The target was a globin domain-containing protein from Alphaproteobacteria.

Target sequence: MPNAEIIHATFERAAEACADPAPLVYARLFALRPDFKPLFDMDTDGGVRGSMLETCFEAILGLVEGSGSQRVILSAARFSHGGYGVEGAEFDVMFASIRDVFRDLLMPDWTADEEAAWADLLGEIAAIA

Starting minibinder sequence: MTNKEKVQKLIRENIEENKKKGYIIHADFYEALSLVNLDELSEKTKEEIIEWLERKLKKVRAR

Structure prediction before any mutation:
Amino acid sequence: MPNAEIIHATFERAAEACADPAPLVYARLFALRPDFKPLFDMDTDGGVRGSMLETCFEAILGLVEGSGSQRVILSAARFSHGGYGVEGAEFDVMFASIRDVFRDLLMPDWTADEEAAWADLLGEIAAIA
Amino acid sequence: MTNKEKVQKLIRENIEENKKKGYIIHADFYEALSLVNLDELSEKTKEEIIEWLERKLKKVRAR
């Protein structure tokens, strides 16, 4: 189980550093996967992107709190990107982008304990079937 | 209605509303969620999913 105290503290510190991380997260995601940009062409006001990020945050916080429902929700999300393996990696890239943005926002104060906690979290998410 | 039936209904409604809005990624997610074996889930987990689905339905209807 990822370290809930550190993950919650990361969210609090990131919120203090940046009120709205969505532009940073999606900029990072699209830098890694430019082919994802067209998936959001209908999202002219950013509402779908914001909703998706909120859902990812709910999933992260639920997982570290031991939520059975958020594990089910994540499993379904992974399956919906489903059948090709590449689509599983697409799912994981969103969570890696969140970690990357939070790490960048908190430098130089990002700690080894935070690096380990977020690595454990991403590993837990990647292992959800 | 049982919790299983409530989950199934809310999933169908979320699929319908997201399709109406053109939110294909969200609709595909709810289609995948419809395939989960709800009989394997505790009543507490189903109640949490119901509340989560209700919040998501309210948000998509407001857009």
């Amino acid at each position: 189980m990822p370290n809930a105290e550190i993950i919650h503290a990361t969210f609090e510190r990131a919120a203090e550093a940046c009120a709205d991380p969505a532009p940073l997260v999606y900029a990072r995601l699209f830098a890694l996967r430019p082919d994802f940009k067209p998936l959001f062409d209908m999202d002219t006001d950013g509402g779908v992107r914001g909703s998706m990020l909120e859902t990812c945050f709910e999933a992260i916080l639920g997982l570290v709190e031991g939520s059975g429902s958020q594990r089910v929700i994540l499993s379904a999300a992974r399956f919906s990107h489903g059948g090709y393996g590449v689509e599983g990696a697409e799912f994981d890239v969103m969570f890696a982008s969140i970690r990357d943005v939070f790490r960048d926002l908190l430098m130089p104060d990002w700690t080894a304990d935070e690096e380990a906690a977020w690595a454990d979290l991403l590993g837990e998410i990647a292992a959800i079937a | 209605m049982t919790n299983k039936e409530k989950v199934q209904k809310l999933i169908r409604e979320n699929i319908e509303e997201n399709k109406k809005k053109g939110y294909i990624i969200h609709a595909d997610f709810y289609e995948a969620l419809s395939l989960v074996n709800l009989d394997e889930l505790s009543e507490k987990t189903k109640e949490e999913i119901i509340e989560w689905l209700e919040r998501k339905l309210k948000k998509v209807r407001a857009r």

All structures and effects on binding described here came from a prediction model, and none was measured at the bench.

## Variant 1: F29V+W52H

In the starting binder, Phe29 on helix 2 lay against target Ile73, Ala76 and Ala77, while Trp52 on helix 3 touched target Ile73 and hydrogen-bonded to Glu58. The double swap was predicted to weaken binding, leaving the starting design as the incumbent. Val29 reached only Ala77, and His52 kept Ile73 but lost the hydrogen bond, although binder Arg55 formed a salt bridge with Glu58. The smaller side chains probably covered the target less well, but their effects could not be separated.

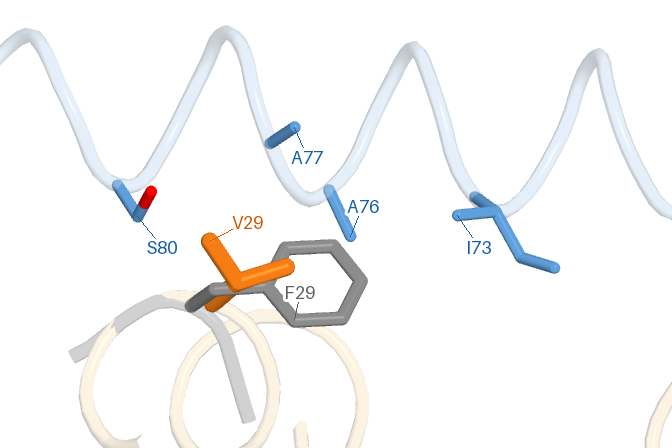
F29V beside target Ile73, Ala76, Ala77 and Ser80, with the old side chain gray, the new one orange and the target's residues blue. The close-ups each come from a single predicted structure, whose polar contacts are dashed; some don't hold up in repeat predictions, and the text doesn't count them.

## Variant 2: L33V

Binder Leu33, on helix 2, rested on target Ala76. Valine came out behind in the prediction. It still touched Ala76, but binder Phe29, Ala32 and Ile49 lost contact with target Ala76, Phe79 and Val72, respectively. A shorter, beta-branched residue, less suited to a helix, may have shifted how the binder sat.

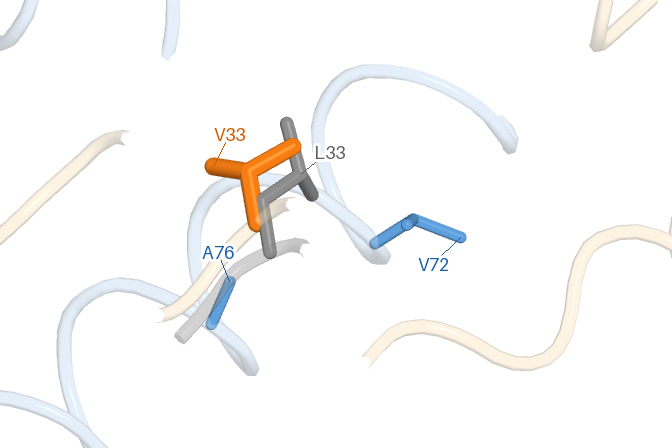
L33V with target Val72 and Ala76.

## Variant 3: A32P+T45E

Ala32 on binder helix 2 touched target Ala76, Phe79 and Ser80, and Thr45 on binder helix 3 touched target Ser69. Together the swaps were predicted to be deleterious. Pro32 retained only Ala76, and Glu45 merely grazed target Gly68 and Ser69. Proline may have distorted the helix, or glutamate may have packed poorly there.

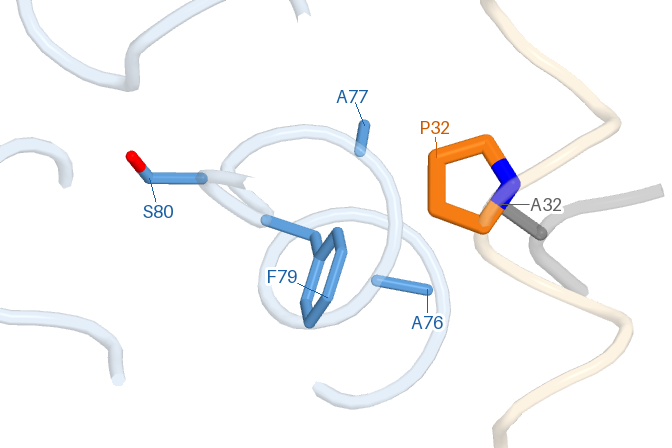
A32P with target Ala76, Ala77, Phe79 and Ser80.

## Variant 4: T45I

Binder Thr45, next to target Ser69, was now changed alone. Isoleucine was predicted to strengthen binding, and this variant became the incumbent. Ile45 lay against both Gly68 and Ser69 of the target, while binder Arg63 lost contact with target Gly47. Isoleucine branches like threonine but offers more nonpolar surface, which likely fitted well over these small residues.

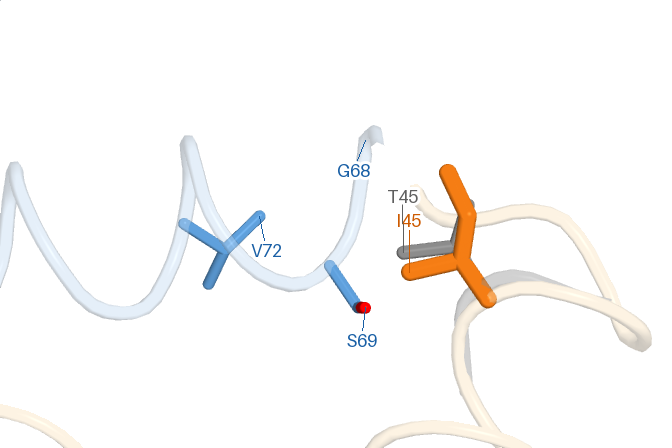
T45I with target Gly68, Ser69 and Val72.

## Variant 5: W52I

Binder Trp52 donated a hydrogen bond to target Glu58 and leaned on Ile73. The swap came out behind the incumbent in the prediction. Ile52 only brushed target Ser69 and Gln70. It has neither the reach of the indole ring nor its NH group, which probably explained the loss.

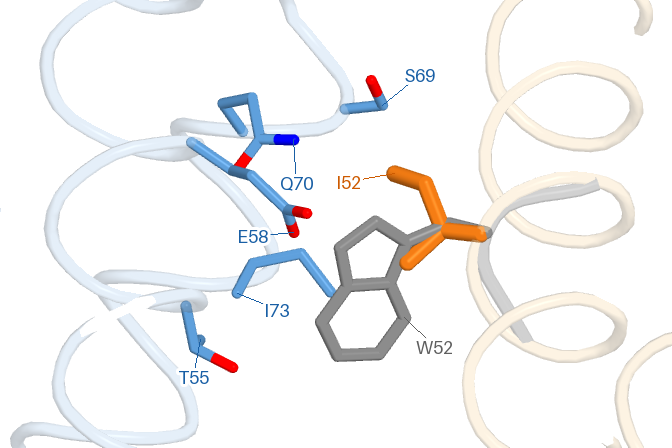
W52I with target Thr55, Glu58, Ser69, Gln70 and Ile73.

## Variant 6: L35M+W52I

The same swap of binder Trp52, the partner of target Glu58 and Ile73, came with one at Leu35, a helix 2 residue touching target Phe79. The pair was predicted to weaken binding. Met35 kept Phe79, while Ile52 made only glancing contacts. A new salt bridge from binder Arg55 to Glu58 apparently could not make up for the missing tryptophan.

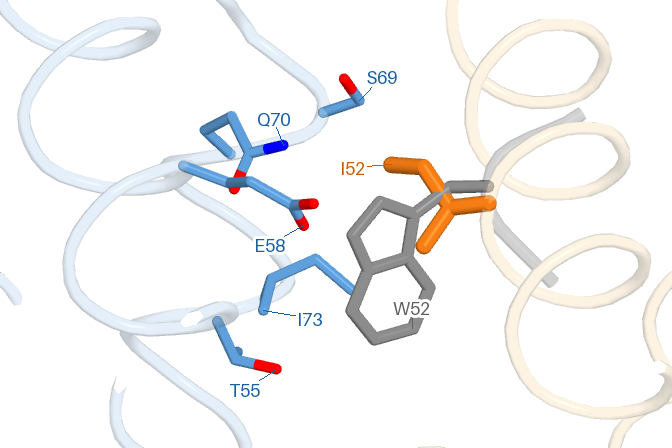
W52I, from the double swap, with target Thr55, Glu58, Ser69, Gln70 and Ile73.

## Variant 7: R63F

Arg63, the binder's last residue, formed a salt bridge with target Asp45. Phenylalanine was predicted to be neutral and was not kept. It gave up the bridge and settled against target Gly47, Val48 and Ser51, so the new packing may have roughly offset the lost charge pair.

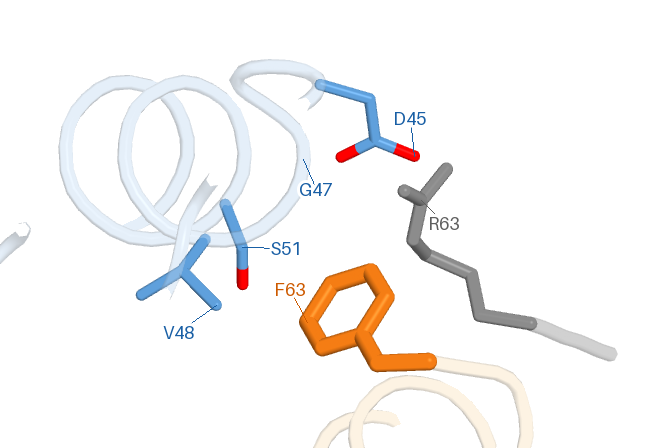
R63F with target Asp45, Gly47, Val48 and Ser51.

## Variant 8: F29Y+L33D

Binder Phe29 contacted target Ile73, Ala76 and Ala77, and binder Leu33 shared Ala76. This variant came out far behind in the prediction. The model could not place the binder reliably, so no new contacts could be read. A charged aspartate facing a nonpolar patch was a plausible cause, though this variant alone could not distinguish the two swaps.

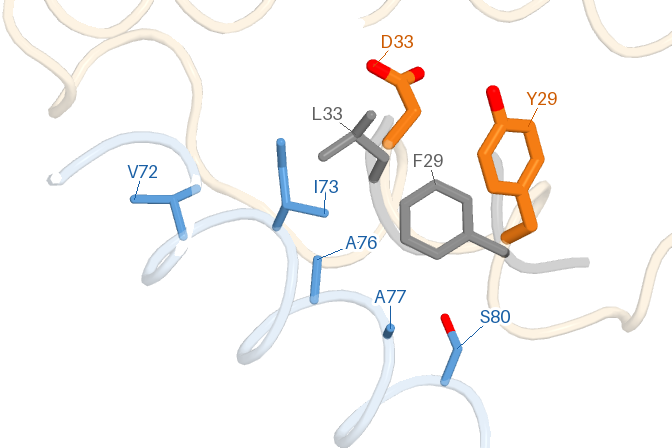
F29Y+L33D with target Val72, Ile73, Ala76, Ala77 and Ser80.

## Variant 9: H26M

His26, on binder helix 2, touched target Val48 and Met52 and hydrogen-bonded to Ser51. The swap was predicted to be beneficial and joined T45I in the incumbent. Met26 lost the hydrogen bond but packed against Val48, Ser51 and Met52. Nearby, binder Tyr23 gained a hydrogen bond to target Asp45 and packing against Asp45 and Gly47. Flexible, nonpolar methionine probably suited this largely hydrophobic spot and may have let the neighboring loop settle closer.

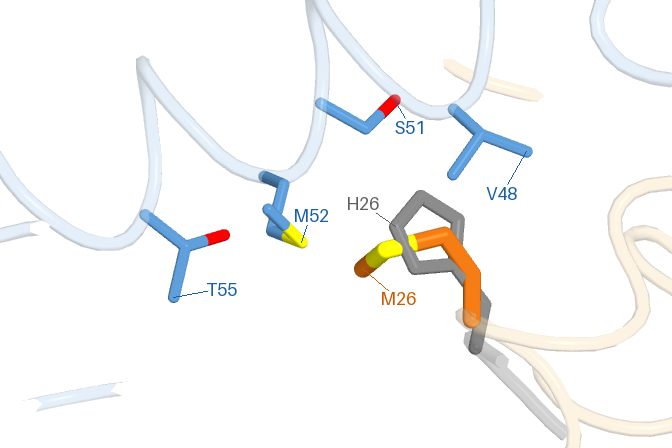
H26M with target Val48, Ser51, Met52 and Thr55.

## Variant 10: Y23E

The binder's loop residue Tyr23 now lay across target Asp45, Gly47 and Val48, hydrogen-bonding to Asp45. Replacing it was predicted to weaken binding. Glu23 held only Val48, which binder Met26 no longer touched. Loss of the ring and repulsion from Asp45 were both likely contributors.

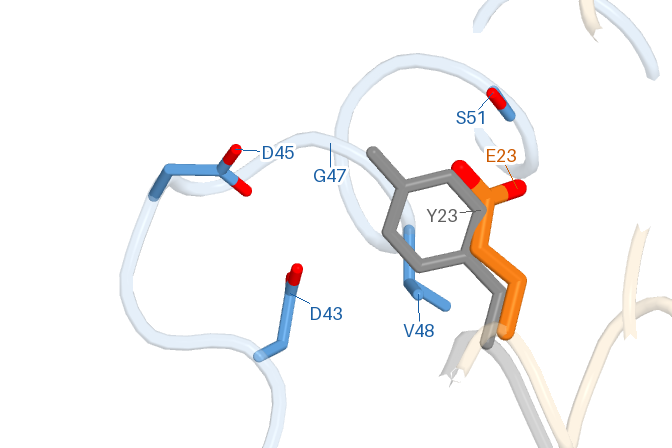
Y23E with target Asp43, Asp45, Gly47, Val48 and Ser51.

## Variant 11: D28E+V36I

Asp28 on binder helix 2 touched and hydrogen-bonded to target Tyr84, while Val36, in the following loop, touched target Val72. The pair came out ahead in the prediction, and both swaps were carried forward. Glu28 had no lasting contact with the target, whereas Ile36 spanned target Val72 and Ala76. Binder Phe29 traded target Ile73 for Thr55, and binder Ala32 and Leu33 lost target Ser80 and Ala76, respectively. The extra nonpolar reach of isoleucine may have helped, but neither swap was tested alone.

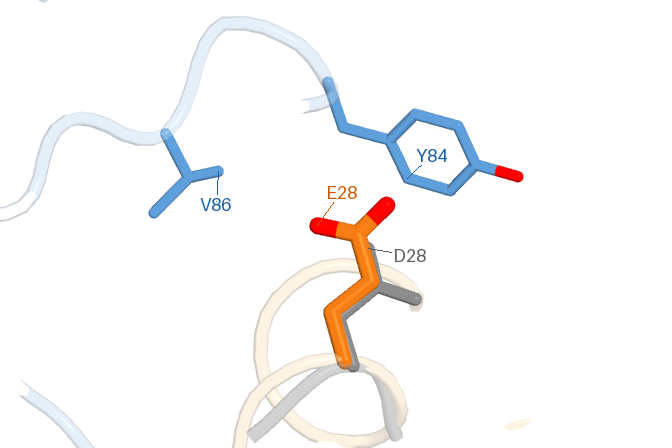
D28E with target Tyr84 and Val86.

## Variant 12: F29Y

Binder Phe29 now sat against target Thr55, Ala77 and Phe91. Tyrosine came out level in the prediction, and the incumbent stayed. Tyr29 kept Thr55 and Ala77 but not Phe91. The hydroxyl seemed tolerable, which pointed toward L33D as the problem in variant 8, although the surrounding sequence had since changed.

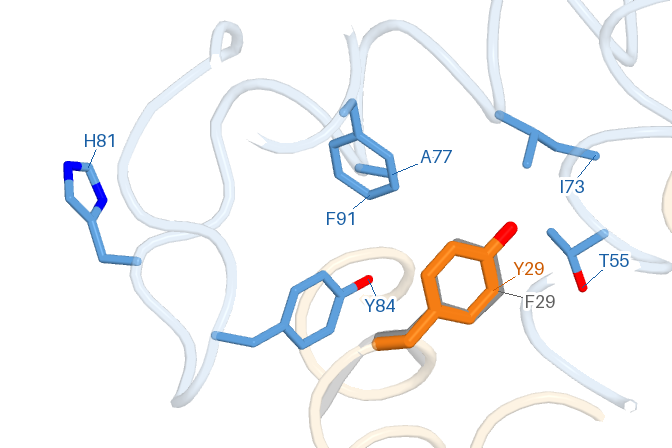
F29Y with target Thr55, Ile73, Ala77, His81, Tyr84 and Phe91.

## Variant 13: L33W

In the incumbent, binder Leu33 touched target Ile73. Tryptophan was predicted to be strongly deleterious. It reached both Ile73 and Ala76, and binder Ala32, Leu35 and Ile49 gained contacts, but binder Met26 lost target Met52 and Phe29 lost target Thr55. The contacts did not readily explain so large a drop. Perhaps the bulky ring displaced helix 2; taken with the valine and aspartate variants, the result suggested a need for a nonpolar residue of leucine's size.

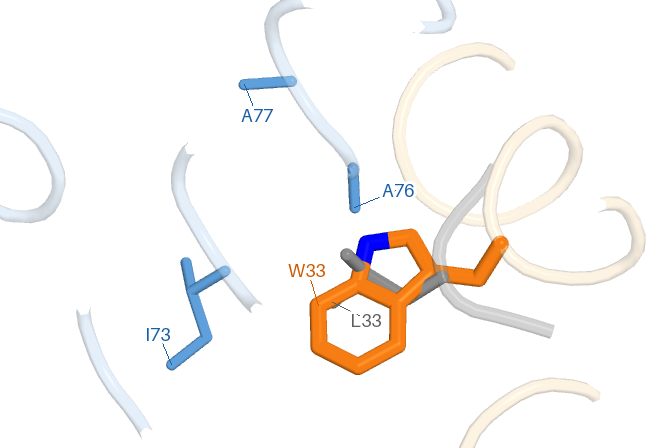
L33W with target Ile73, Ala76 and Ala77.

## Variant 14: Y23F+I25V

Binder Tyr23 hydrogen-bonded to target Asp45 and covered Gly47 and Val48, while Ile25 on binder helix 2 touched target Leu39, Phe40 and Val48. Trimming both was predicted to weaken binding. Phe23 kept only Val48, and binder Val25 and Met26 both lost that residue, although binder Arg63 regained its salt bridge with Asp45. The missing hydroxyl, the shorter aliphatic chain or both may have loosened this region.

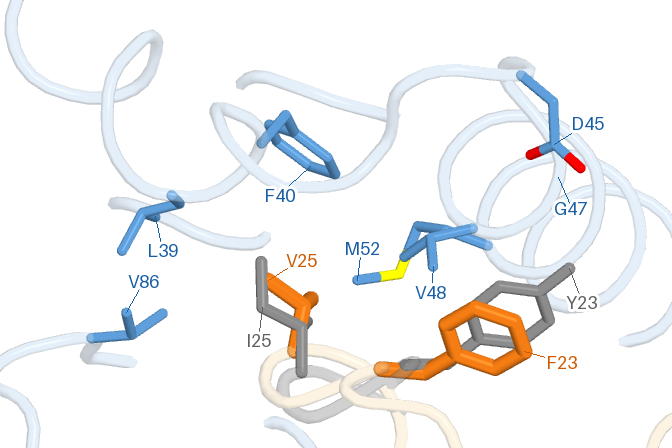
Y23F+I25V with target Leu39, Phe40, Asp45, Gly47, Val48 and Met52.

## Variant 15: I25M+M26P

Binder Ile25 lay against target Leu39, Phe40 and Val48, and binder Met26 against target Val48, Ser51 and Met52. The prediction put this variant behind the incumbent. Met25 exchanged Val48 for Met52, Pro26 lost Ser51, and binder Tyr23 let go of target Asp45 and Gly47. Proline may have altered the backbone near the loop, though methionine could also have contributed.

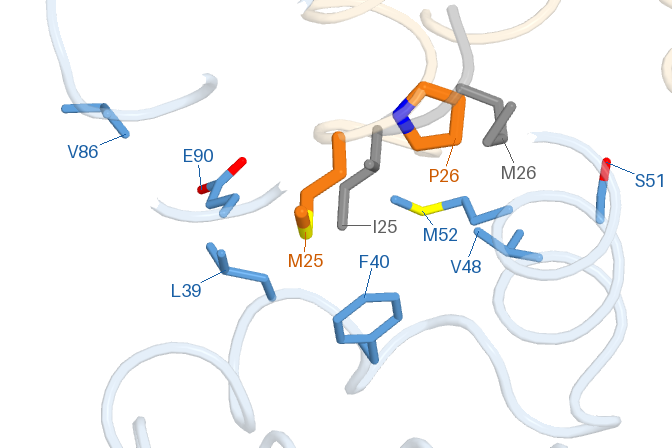
I25M+M26P with target Leu39, Phe40, Val48, Ser51 and Met52.

## Variant 16: E28Q+K59Q

Binder Glu28 had no stable partner on the target, while Lys59 on helix 3 formed a salt bridge with target Glu54. Removing both charges was predicted to be neutral, and neither swap was kept. Gln28 skimmed target Glu87, and Gln59 hydrogen-bonded to target Glu58. That bond may have compensated for the lost bridge, especially as binder Lys56 still supplied a positive charge nearby.

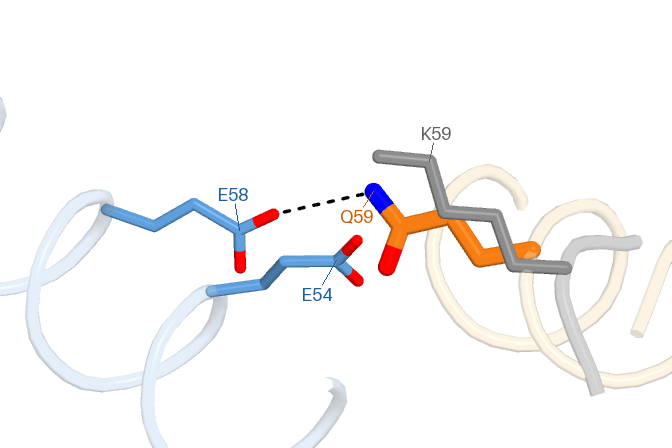
K59Q with target Glu54 and Glu58.

## Variant 17: L35Q

Binder Leu35 by now made no consistent contact with the target. Glutamine left predicted binding about the same and was not adopted. It found no steady partner either, although binder Phe29 and Ala32 regained target Ile73 and Ser80, respectively. Position 35 probably contributed little to this interface.

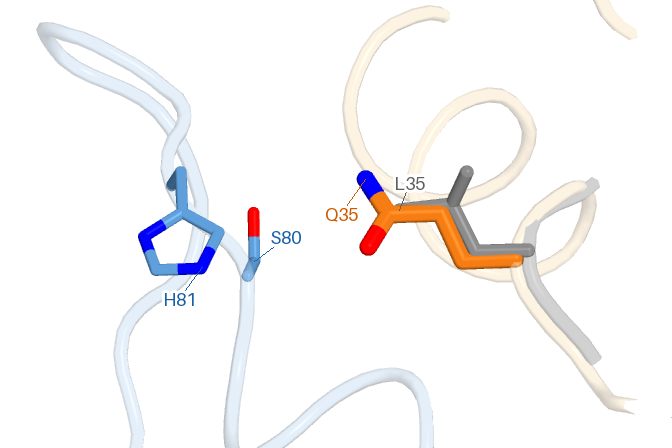
L35Q with target Ser80 and His81.

## The final design

The best design was variant 11, carrying H26M+D28E+V36I+T45I. It came out far ahead of the start in the prediction, with a confidently modelled interface.

Final sequence: MTNKEKVQKLIRENIEENKKKGYIIMAEFYEALSLINLDELSEKIKEEIIEWLERKLKKVRAR

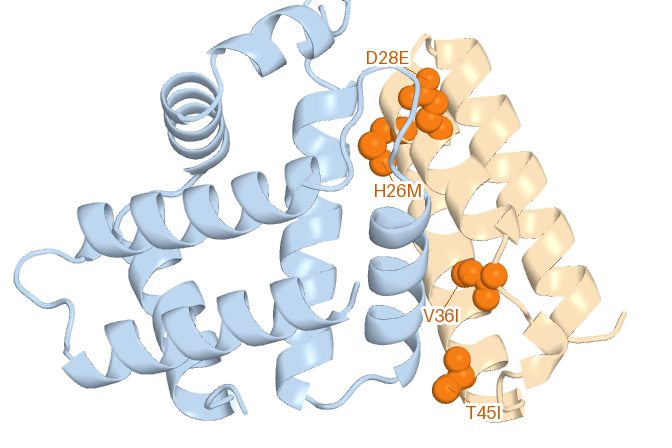
The whole final complex, with the target pale blue, the binder pale orange and the side chains that differ from the start as orange spheres.

## What this target wants from a binder

The predictions favored well-fitted nonpolar side chains on two target patches. Around target Leu39, Phe40, Val48 and Met52, they favored binder Ile25 and Met26, with Tyr23 adding a ring and a hydrogen bond to target Asp45. Along the target's helical stretch from Gly68 to Ala77, they favored an aromatic residue at binder position 29 (phenylalanine or tyrosine), leucine at 33 and isoleucine at 45. Binder Ile36 also packed there, though its predicted benefit was seen only together with Glu28.

The target's acidic Glu54 and Glu58 were met by binder Trp52, Lys56 and Lys59. Tryptophan, combining a broad ring with a hydrogen bond donor, was favored over isoleucine, while Lys56 was never varied. Binder positions 28, 35, 59 and 63 tolerated substitution.

The predictions argued against shrinking Trp52, placing an acid at binder position 23, and making Leu33 smaller or, especially, much larger. Aspartate at 33, proline at 26 or 32, glutamate at 45 and trimmed side chains at 23, 25 or 29 also appeared in disfavored variants, but always alongside another swap, so those cautions were less certain.